Antibody Fv design against a DUF4237 domain-containing protein

A tryptophan, flanked by a proline and a phenylalanine in a loop, marked the site on the target, a DUF4237 domain-containing protein from Nakamurella antarctica. All structures and all effects on binding were computed, not measured.

Target sequence: MFMFRKTKTSSSQFDRLGEDTGRFFYPKGEQLRMRSLPPDAASRPYRTYESTDAPLPEGYSLAQSVIAPWFAQPGGGTQFMVIGPEGYEAQILDLIDAGYLRHV

Starting Fv: VH: EVQLVESGGGLVQPGGSLRLSCAASGFKLFPYFDHWVRQAPGKGLEWVAGILADEGWLYYADSVKGRFTISADTSKNTAYLQMNSLRAEDTAVYYCARQNFLVNSGLEYWGQGTLVTVSS VL: DIQMTQSPSSLSASVGDRVTITCRASQDILKSLAWYQQKPGKAPKLLISWASSLQSGVPSRFSGSGSGTDFTLTISSLQPEDFATYYCQQSYSESLTFGQGTKVEIK

Computed backbone of the complex, before any changes:
């Protein structure tokens, strides 16, 4: 099954536990147990984002998927993953730099 | 044709150090957990360490914590295992393996293994 | 750590036999269980993910079942090339653990 697509979700606000250099972000307020995050996630910086009307940067897309169980957590939540051009490591920071996402 | 190739094994005295490498080729950029799994002669499989470089998540078996360090260079599609303070019980074939993080598959891809012998 | 206990440790069987290997987890791991085959001198080969999902290229005589704490690998009609050691492995927690292995010998 394709887990890759440009998202059109109704959510316009997102969050994560971690720096902007990561690839994964979540609908704001999604239960932590549904995210299958590692035990030390709560000690990481809490970041919140808002989507804008700006387009994704050229060659970028988002994948949306249902979170698998990991780290003794059930998963089942929604995650978004930044996908960059072939051969390029993609980060949330790239979406912020392009204006697609902004901190809130 | 995807491939994982370990290197860096050899003979070392107790207390010594070795650095293992796991070069991945034919893989697209994707969130894989990179793992090291070892097997002592005539024994079963023992997980050693894992890394999800995308997020900086690192995990170690208790038997190696504080002595081994896993790392990755995503620009070279290569994972590393720095092994310090080696002991006789660390003698094993060391495999690297890759796991699809998104679906939490089993370890789909394995290298051929590299032998580490810790002996006086 | 989540402990994985396989049974039996070894078995002998004839070509054509139905072989069953069990794996028990020390806690609920949902379906986050994989099965591997390893032949002497070779790296392990993934047979099954998610307790029951057969990997591409693996013969259909292999099947897996279970969830929670009790899991089973079945070989419906043992073939000579199935002589190997089989391992279960959980990936539910951050520390992966393997069962101790089951050696299958062909009579």

Binder residues carry HC (heavy chain) or LC (light chain), and unprefixed residues belong to the target. Numbering is sequential along each chain. Each candidate was made from and compared with the reference, the best design so far.

Candidate 1 was HC Leu102Ile + LC Tyr92Asp. The CDR-H3 leucine lay against Met3, Phe24 and Met81, while the CDR-L3 tyrosine touched Pro69 and Ala72 and made backbone hydrogen bonds with Phe71 and Ala72. For predicted binding, the pair was strongly detrimental. No reliable complex emerged, so the cause stayed unclear.

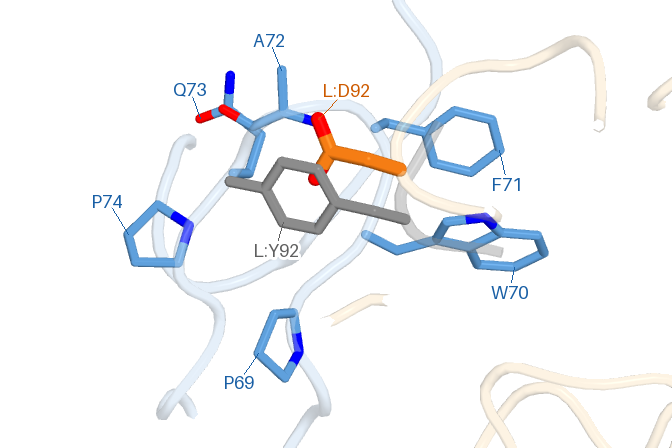
LC Tyr92Asp beside Pro69, Phe71 and Ala72, with the old side chain gray, the new one orange and target residues blue. Throughout, dashed lines are the polar contacts of just the one model drawn; the description keeps to bonds found in a majority of the models.

Candidate 2, HC Trp57Asp + LC Tyr92Gln, replaced the same tyrosine and a CDR-H2 tryptophan that covered Leu37, Pro38 and Phe71. With these applied, computed binding went down sharply. The Fv could not be placed with confidence, though aspartate was plausibly a poor match for that nonpolar patch.

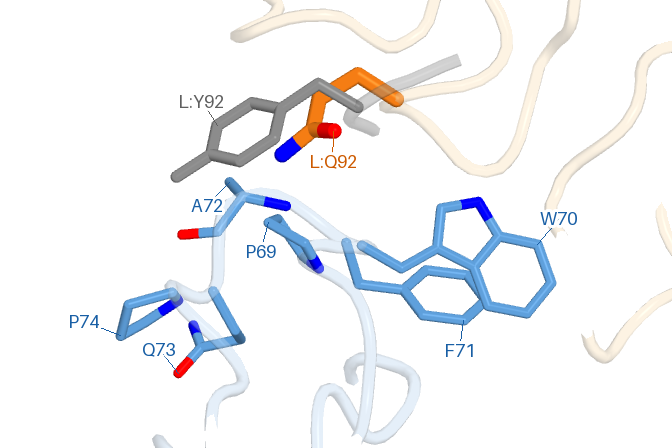
LC Tyr92Gln with the target loop from Pro69 to Pro74.

Candidate 3 was HC Phe33Leu + LC Glu94Pro. The CDR-H1 phenylalanine met Trp70 and Phe71, and the CDR-L3 glutamate met Pro39 and Phe71. This variant was a weaker predicted binder than the reference. Its placement was uncertain, leaving lost aromatic packing or a distorted loop as conjectures.

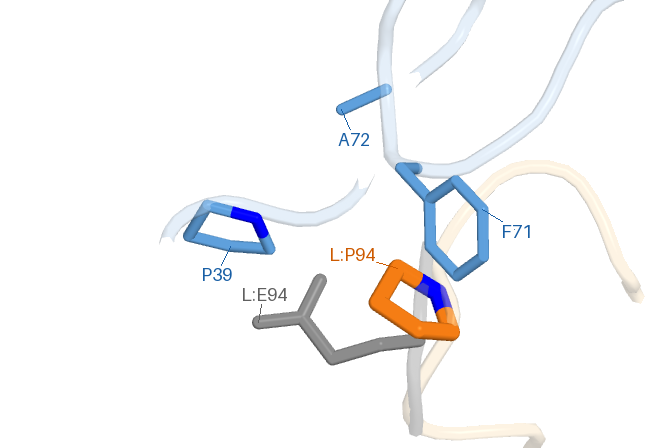
LC Glu94Pro near Pro39, Phe71 and Ala72.

Candidate 4 was HC Tyr59Pro + LC Ser93Tyr. The CDR-H2 tyrosine rested on Pro38 and Phe71, whereas the CDR-L3 serine only grazed Phe71 and Ala72. Given these changes, the Fv was expected to bind better, and it became the reference. HC Pro59 and LC Leu96 now met Trp70, and LC Tyr93 lay on Ala72 with a backbone hydrogen bond to Trp70. These gains apparently outweighed lost heavy-chain contacts with Trp70 and Phe71.

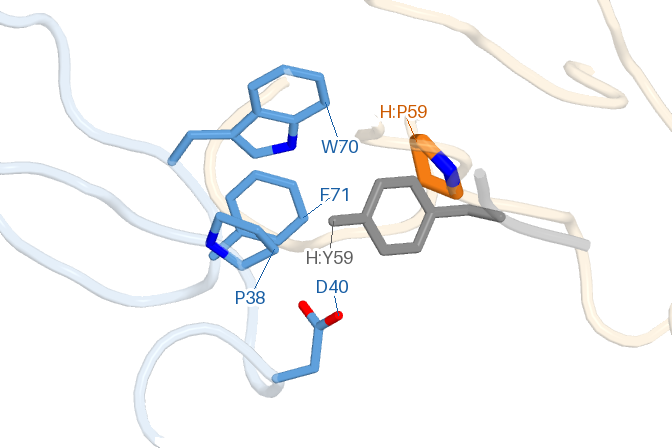
HC Tyr59Pro among Pro38, Trp70 and Phe71.

Candidate 5 was HC Leu29Gly + HC Phe101Ile + LC Ser91Arg + LC Glu94Asp. The CDR-H1 leucine touched Gly87, the CDR-H3 phenylalanine bridged Phe24 and Trp70, the CDR-L3 serine skimmed Pro69 and Trp70, and the glutamate met Phe71. For modelled binding, the set was neutral, and it was not kept. HC Ile101 held only Phe24 and HC Gly29 made little contact, while the light-chain contacts persisted. The lost packing seemed dispensable in this combination.

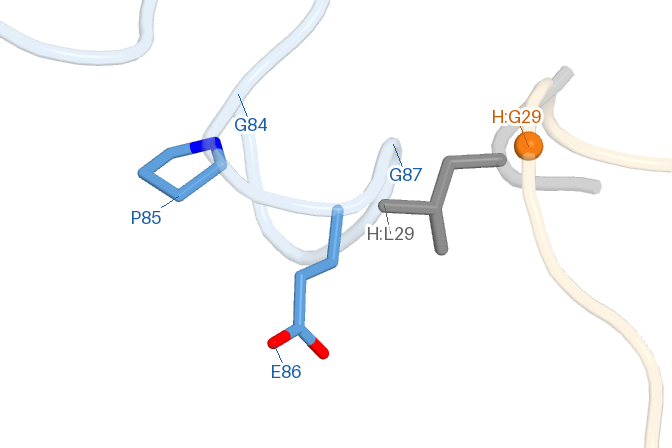
HC Leu29Gly beside the target stretch from Gly84 to Gly87.

Candidate 6 was HC Leu29Ser + HC Pro59Val + HC Phe101Tyr + LC Tyr92Phe. The old residues touched, respectively, Gly87; Trp70; Phe24 and Trp70; and Pro69, Ala72 and Gln73. With these applied, predicted binding went up greatly, and all four were carried forward. HC Ser29 made a backbone hydrogen bond to Glu86, HC Val59 met Phe71, and HC Tyr101 added a hydrogen bond to Gln79. LC Phe92 preserved the tyrosine's packing and backbone pairing. Adding polar contacts while keeping both rings may have helped, but no change was isolated.

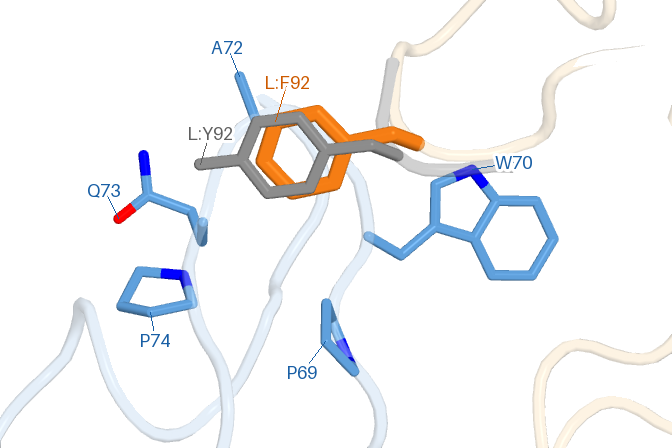
LC Tyr92Phe with Pro69, Ala72 and Gln73.

Candidate 7 was HC Phe33Ser + HC Tyr101Phe + LC Ser91Asn + LC Phe92Gly. Both heavy-chain rings lay against Trp70, which the serine hardly reached, and LC Phe92 covered Pro69, Ala72 and Gln73. This variant was modelled as a far weaker binder than the reference. No trustworthy structure resulted; stripping two rings from around the Trp70 loop was a likely cause.

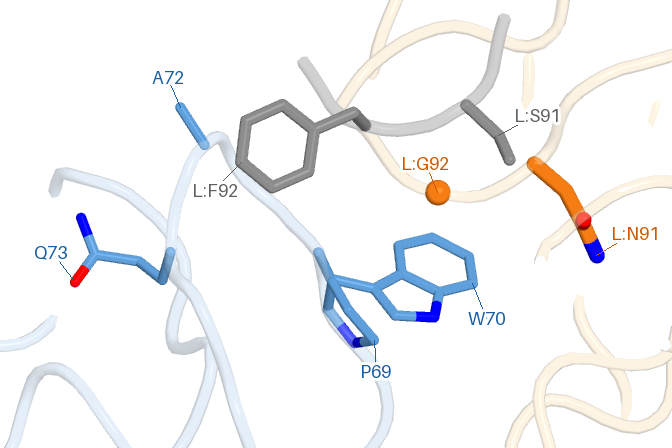
LC Phe92Gly + LC Ser91Asn near Pro69, Trp70 and Ala72.

Candidate 8 was HC Phe27Val + HC Leu52Val + HC Trp57Thr + HC Leu102Asp. The first two, in CDR-H1 and CDR-H2, brushed Glu86 and Phe24 respectively. The tryptophan covered Leu37, Pro38 and Phe71, and HC Leu102 met Phe24 and Met81. Given these changes, the Fv was expected to bind much worse. It shifted on the target: HC Val52 reached Trp70 and Phe71, HC Thr57 hydrogen-bonded to Asp40 and Arg44, and HC Asp102 moved to Phe4. These contacts apparently could not replace the lost packing and HC Glu55's bonds to the Arg23 and Phe24 backbone.

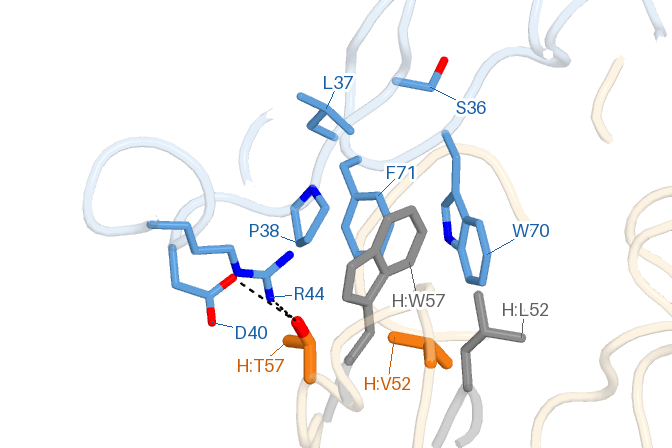
HC Trp57Thr + HC Leu52Val amid Pro38, Asp40, Arg44, Trp70 and Phe71.

Candidate 9 was HC Phe33Tyr + LC Leu96Phe. The phenylalanine touched Trp70 and Phe71, and the CDR-L3 leucine touched Trp70. For computed binding, the pair was highly detrimental. Both new rings met Trp70, but HC Tyr33 lost Phe71, and hydrogen bonds to Glu86 and Arg44 disappeared elsewhere. The added hydroxyl may have fitted poorly, or the two enlargements crowded each other.

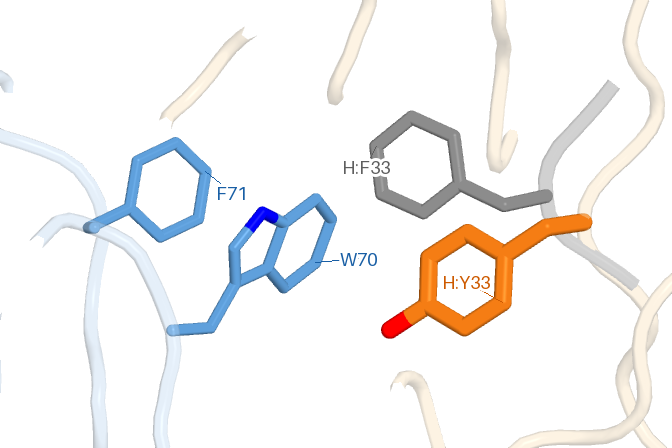
HC Phe33Tyr beside Trp70 and Phe71.

Candidate 10 was HC Phe30Met + LC Phe92Leu. The CDR-H1 ring grazed Arg23, and the light-chain ring covered Pro69, Ala72 and Gln73. With these applied, predicted binding fell steeply. HC Met30 stayed peripheral, LC Leu92 kept the backbone pairing but lost Gln73, and HC Ser29 released Glu86. These modest differences did not fully explain so large a drop.

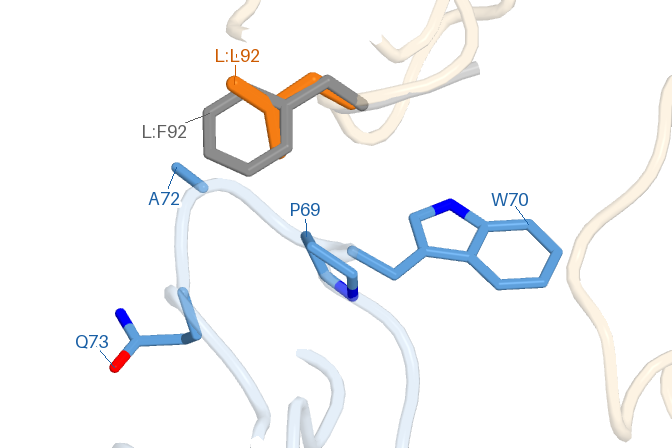
LC Phe92Leu with Pro69, Ala72 and Gln73.

Candidate 11, HC Ser29Asn + HC Tyr101Phe, altered the residues hydrogen-bonded to Glu86 and Gln79. This variant was a weaker predicted binder than the reference. HC Asn29 bonded instead to Arg23 and the backbone of Gly84, Pro85 and Tyr88, while HC Phe101 kept its packing but lost Gln79. The new bonds perhaps gained little over those the same groups could make with water.

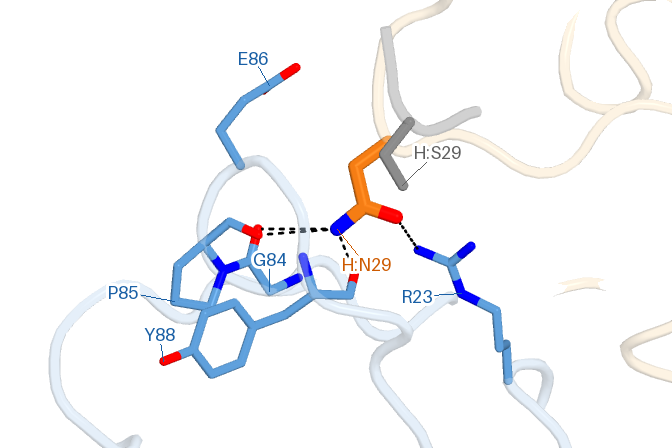
HC Ser29Asn among Arg23, Gly84, Pro85, Glu86 and Tyr88.

Candidate 12 was LC Ser32Val + LC Leu96Phe. The CDR-L1 serine scarcely reached Pro69, and the leucine lay on Trp70. Given this pair, the Fv was expected to bind better, and it became the reference. LC Val32 packed against Pro69, LC Phe96 met Trp70, and a backbone hydrogen bond to Trp70 passed from LC Tyr93 to HC Tyr101. Fuller nonpolar cover probably helped, suggesting that candidate 9 had suffered from HC Tyr33 or from the combination.

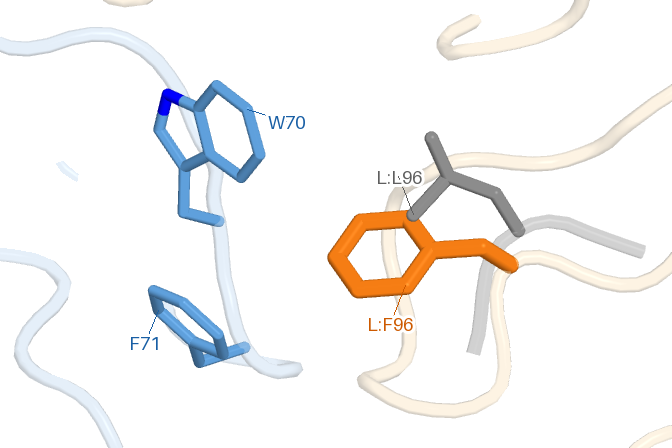
LC Leu96Phe beside Trp70 and Phe71.

Candidate 13 was HC Ser29Gly + HC Asp54Ser + HC Trp57Asn + HC Tyr101Trp. The serine bonded to Glu86, the CDR-H2 aspartate formed a salt bridge with Arg23, the tryptophan covered Leu37, Pro38 and Phe71, and the tyrosine spanned Phe24 and Trp70. For modelled binding, the set was severely detrimental. HC Gly29 bonded to Arg23 and HC Asn57 to Arg44, while HC Trp101 kept its packing but not the bond to Trp70. Losing the salt bridge and the tryptophan's hold on Leu37 and Phe71 likely contributed.

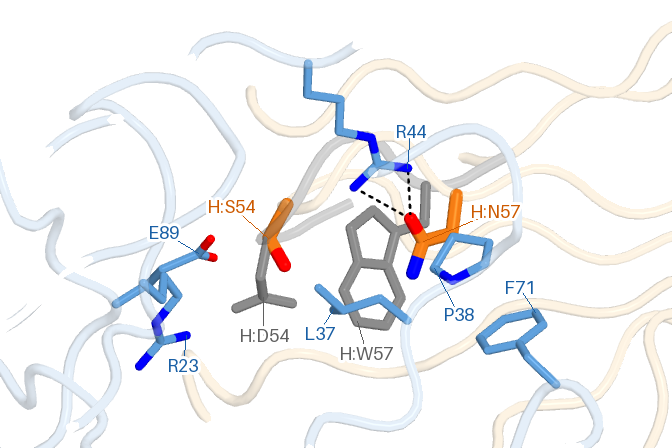
HC Trp57Asn + HC Asp54Ser near Arg23, Leu37, Pro38, Arg44 and Phe71.

Candidate 14, HC Trp57Tyr + HC Asn100Trp, changed that tryptophan and a CDR-H3 asparagine at the fringe of Trp70. With these applied, computed binding went down. HC Tyr57 kept Pro38 and Phe71 but traded Leu37 for Arg44, and HC Trp100 made little contact. The smaller ring may have covered the patch less well.

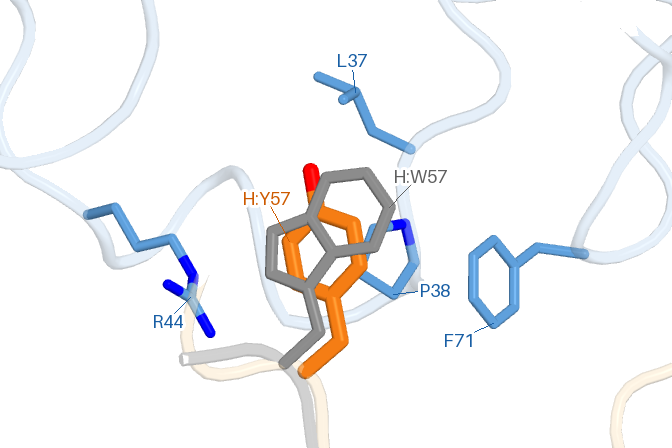
HC Trp57Tyr with Leu37, Pro38, Arg44 and Phe71.

Candidate 15, HC Trp57Val + HC Leu102Phe, replaced the same tryptophan and the leucine resting on Phe24. This variant was predicted to be a much weaker binder than the reference. HC Phe102 added Met1, Ser65 and Met81, but HC Val57 lost Leu37, and backbone bonds to Glu86 and Glu89 vanished. Extra CDR-H3 packing seemingly could not compensate.

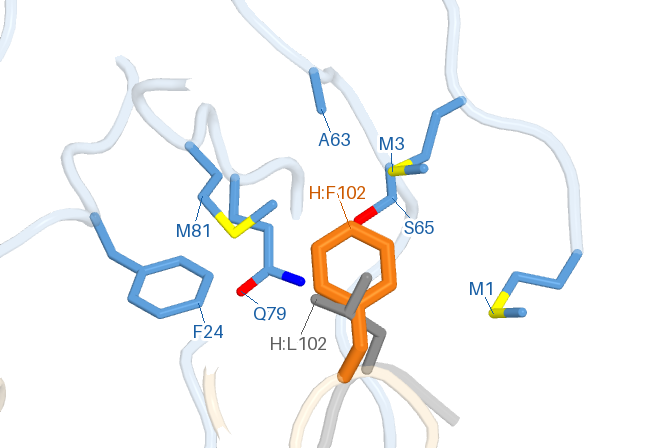
HC Leu102Phe among Met1, Phe24, Ser65 and Met81.

Candidate 16 was HC Pro31Tyr + HC Phe33Ile + LC Phe92Leu + LC Tyr93Asn. The CDR-H1 proline sat on Phe24 and Met81, and the three aromatics lined the loop from Pro69 to Gln73. Given these changes, the Fv was expected to bind far worse. HC Tyr31 lost Phe24, HC Ile33 lost Phe71, LC Leu92 lost Gln73, and LC Asn93 made only glancing contact. Thinner packing across the site was the probable cause.

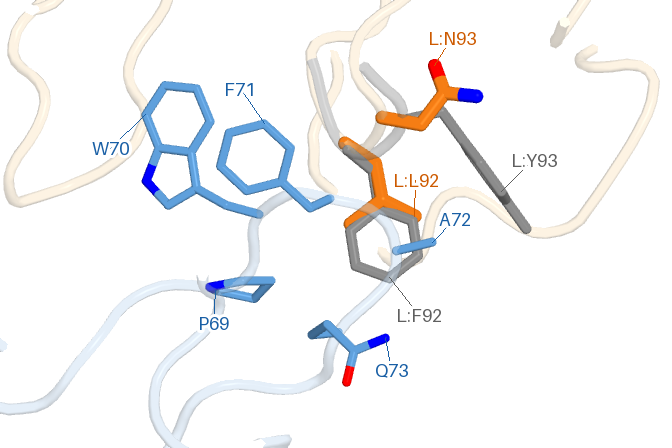
LC Phe92Leu + LC Tyr93Asn along the target loop from Pro69 to Gln73.

The best design overall was candidate 12, with a confidently modelled interface and far better predicted binding than the start. It carried HC Leu29Ser + HC Tyr59Val + HC Phe101Tyr + LC Ser32Val + LC Tyr92Phe + LC Ser93Tyr + LC Leu96Phe.

Final Fv: VH: EVQLVESGGGLVQPGGSLRLSCAASGFKSFPYFDHWVRQAPGKGLEWVAGILADEGWLVYADSVKGRFTISADTSKNTAYLQMNSLRAEDTAVYYCARQNYLVNSGLEYWGQGTLVTVSS VL: DIQMTQSPSSLSASVGDRVTITCRASQDILKVLAWYQQKPGKAPKLLISWASSLQSGVPSRFSGSGSGTDFTLTISSLQPEDFATYYCQQSFYESFTFGQGTKVEIK

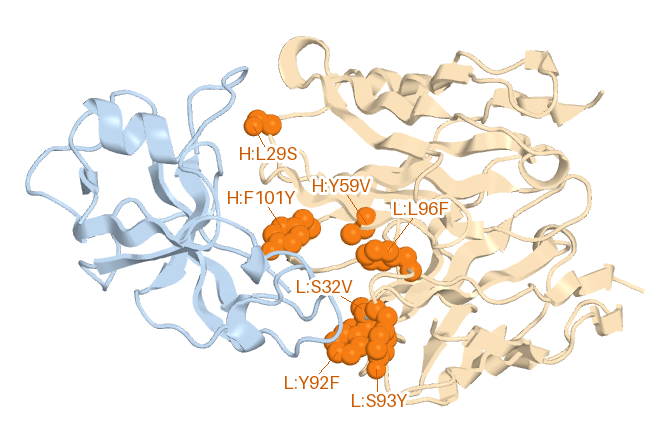
The whole final complex, with the target pale blue, the binder pale orange and side chains that differ from the start as orange spheres.

Because changes always came in groups, preferences at single positions remained inferences. The predictions favored a nonpolar, largely aromatic enclosure of the loop from Pro69 to Gln73: phenylalanine at HC 33, LC 92 and LC 96, tyrosine at HC 101 and LC 93, and valine at LC 32. Beside it, they favored HC Trp57 across Leu37, Pro38 and Phe71, with HC Pro31 and HC Leu102 on Phe24. The preferred polar contacts paired acidic HC Asp54 and HC Glu55 with Arg23 and Arg16, and the HC Ser29 backbone with Glu86. The predictions disfavored every combination that shrank HC Trp57, replaced HC Phe33 or HC Leu102, or removed the ring at LC 92, even when new hydrogen bonds formed.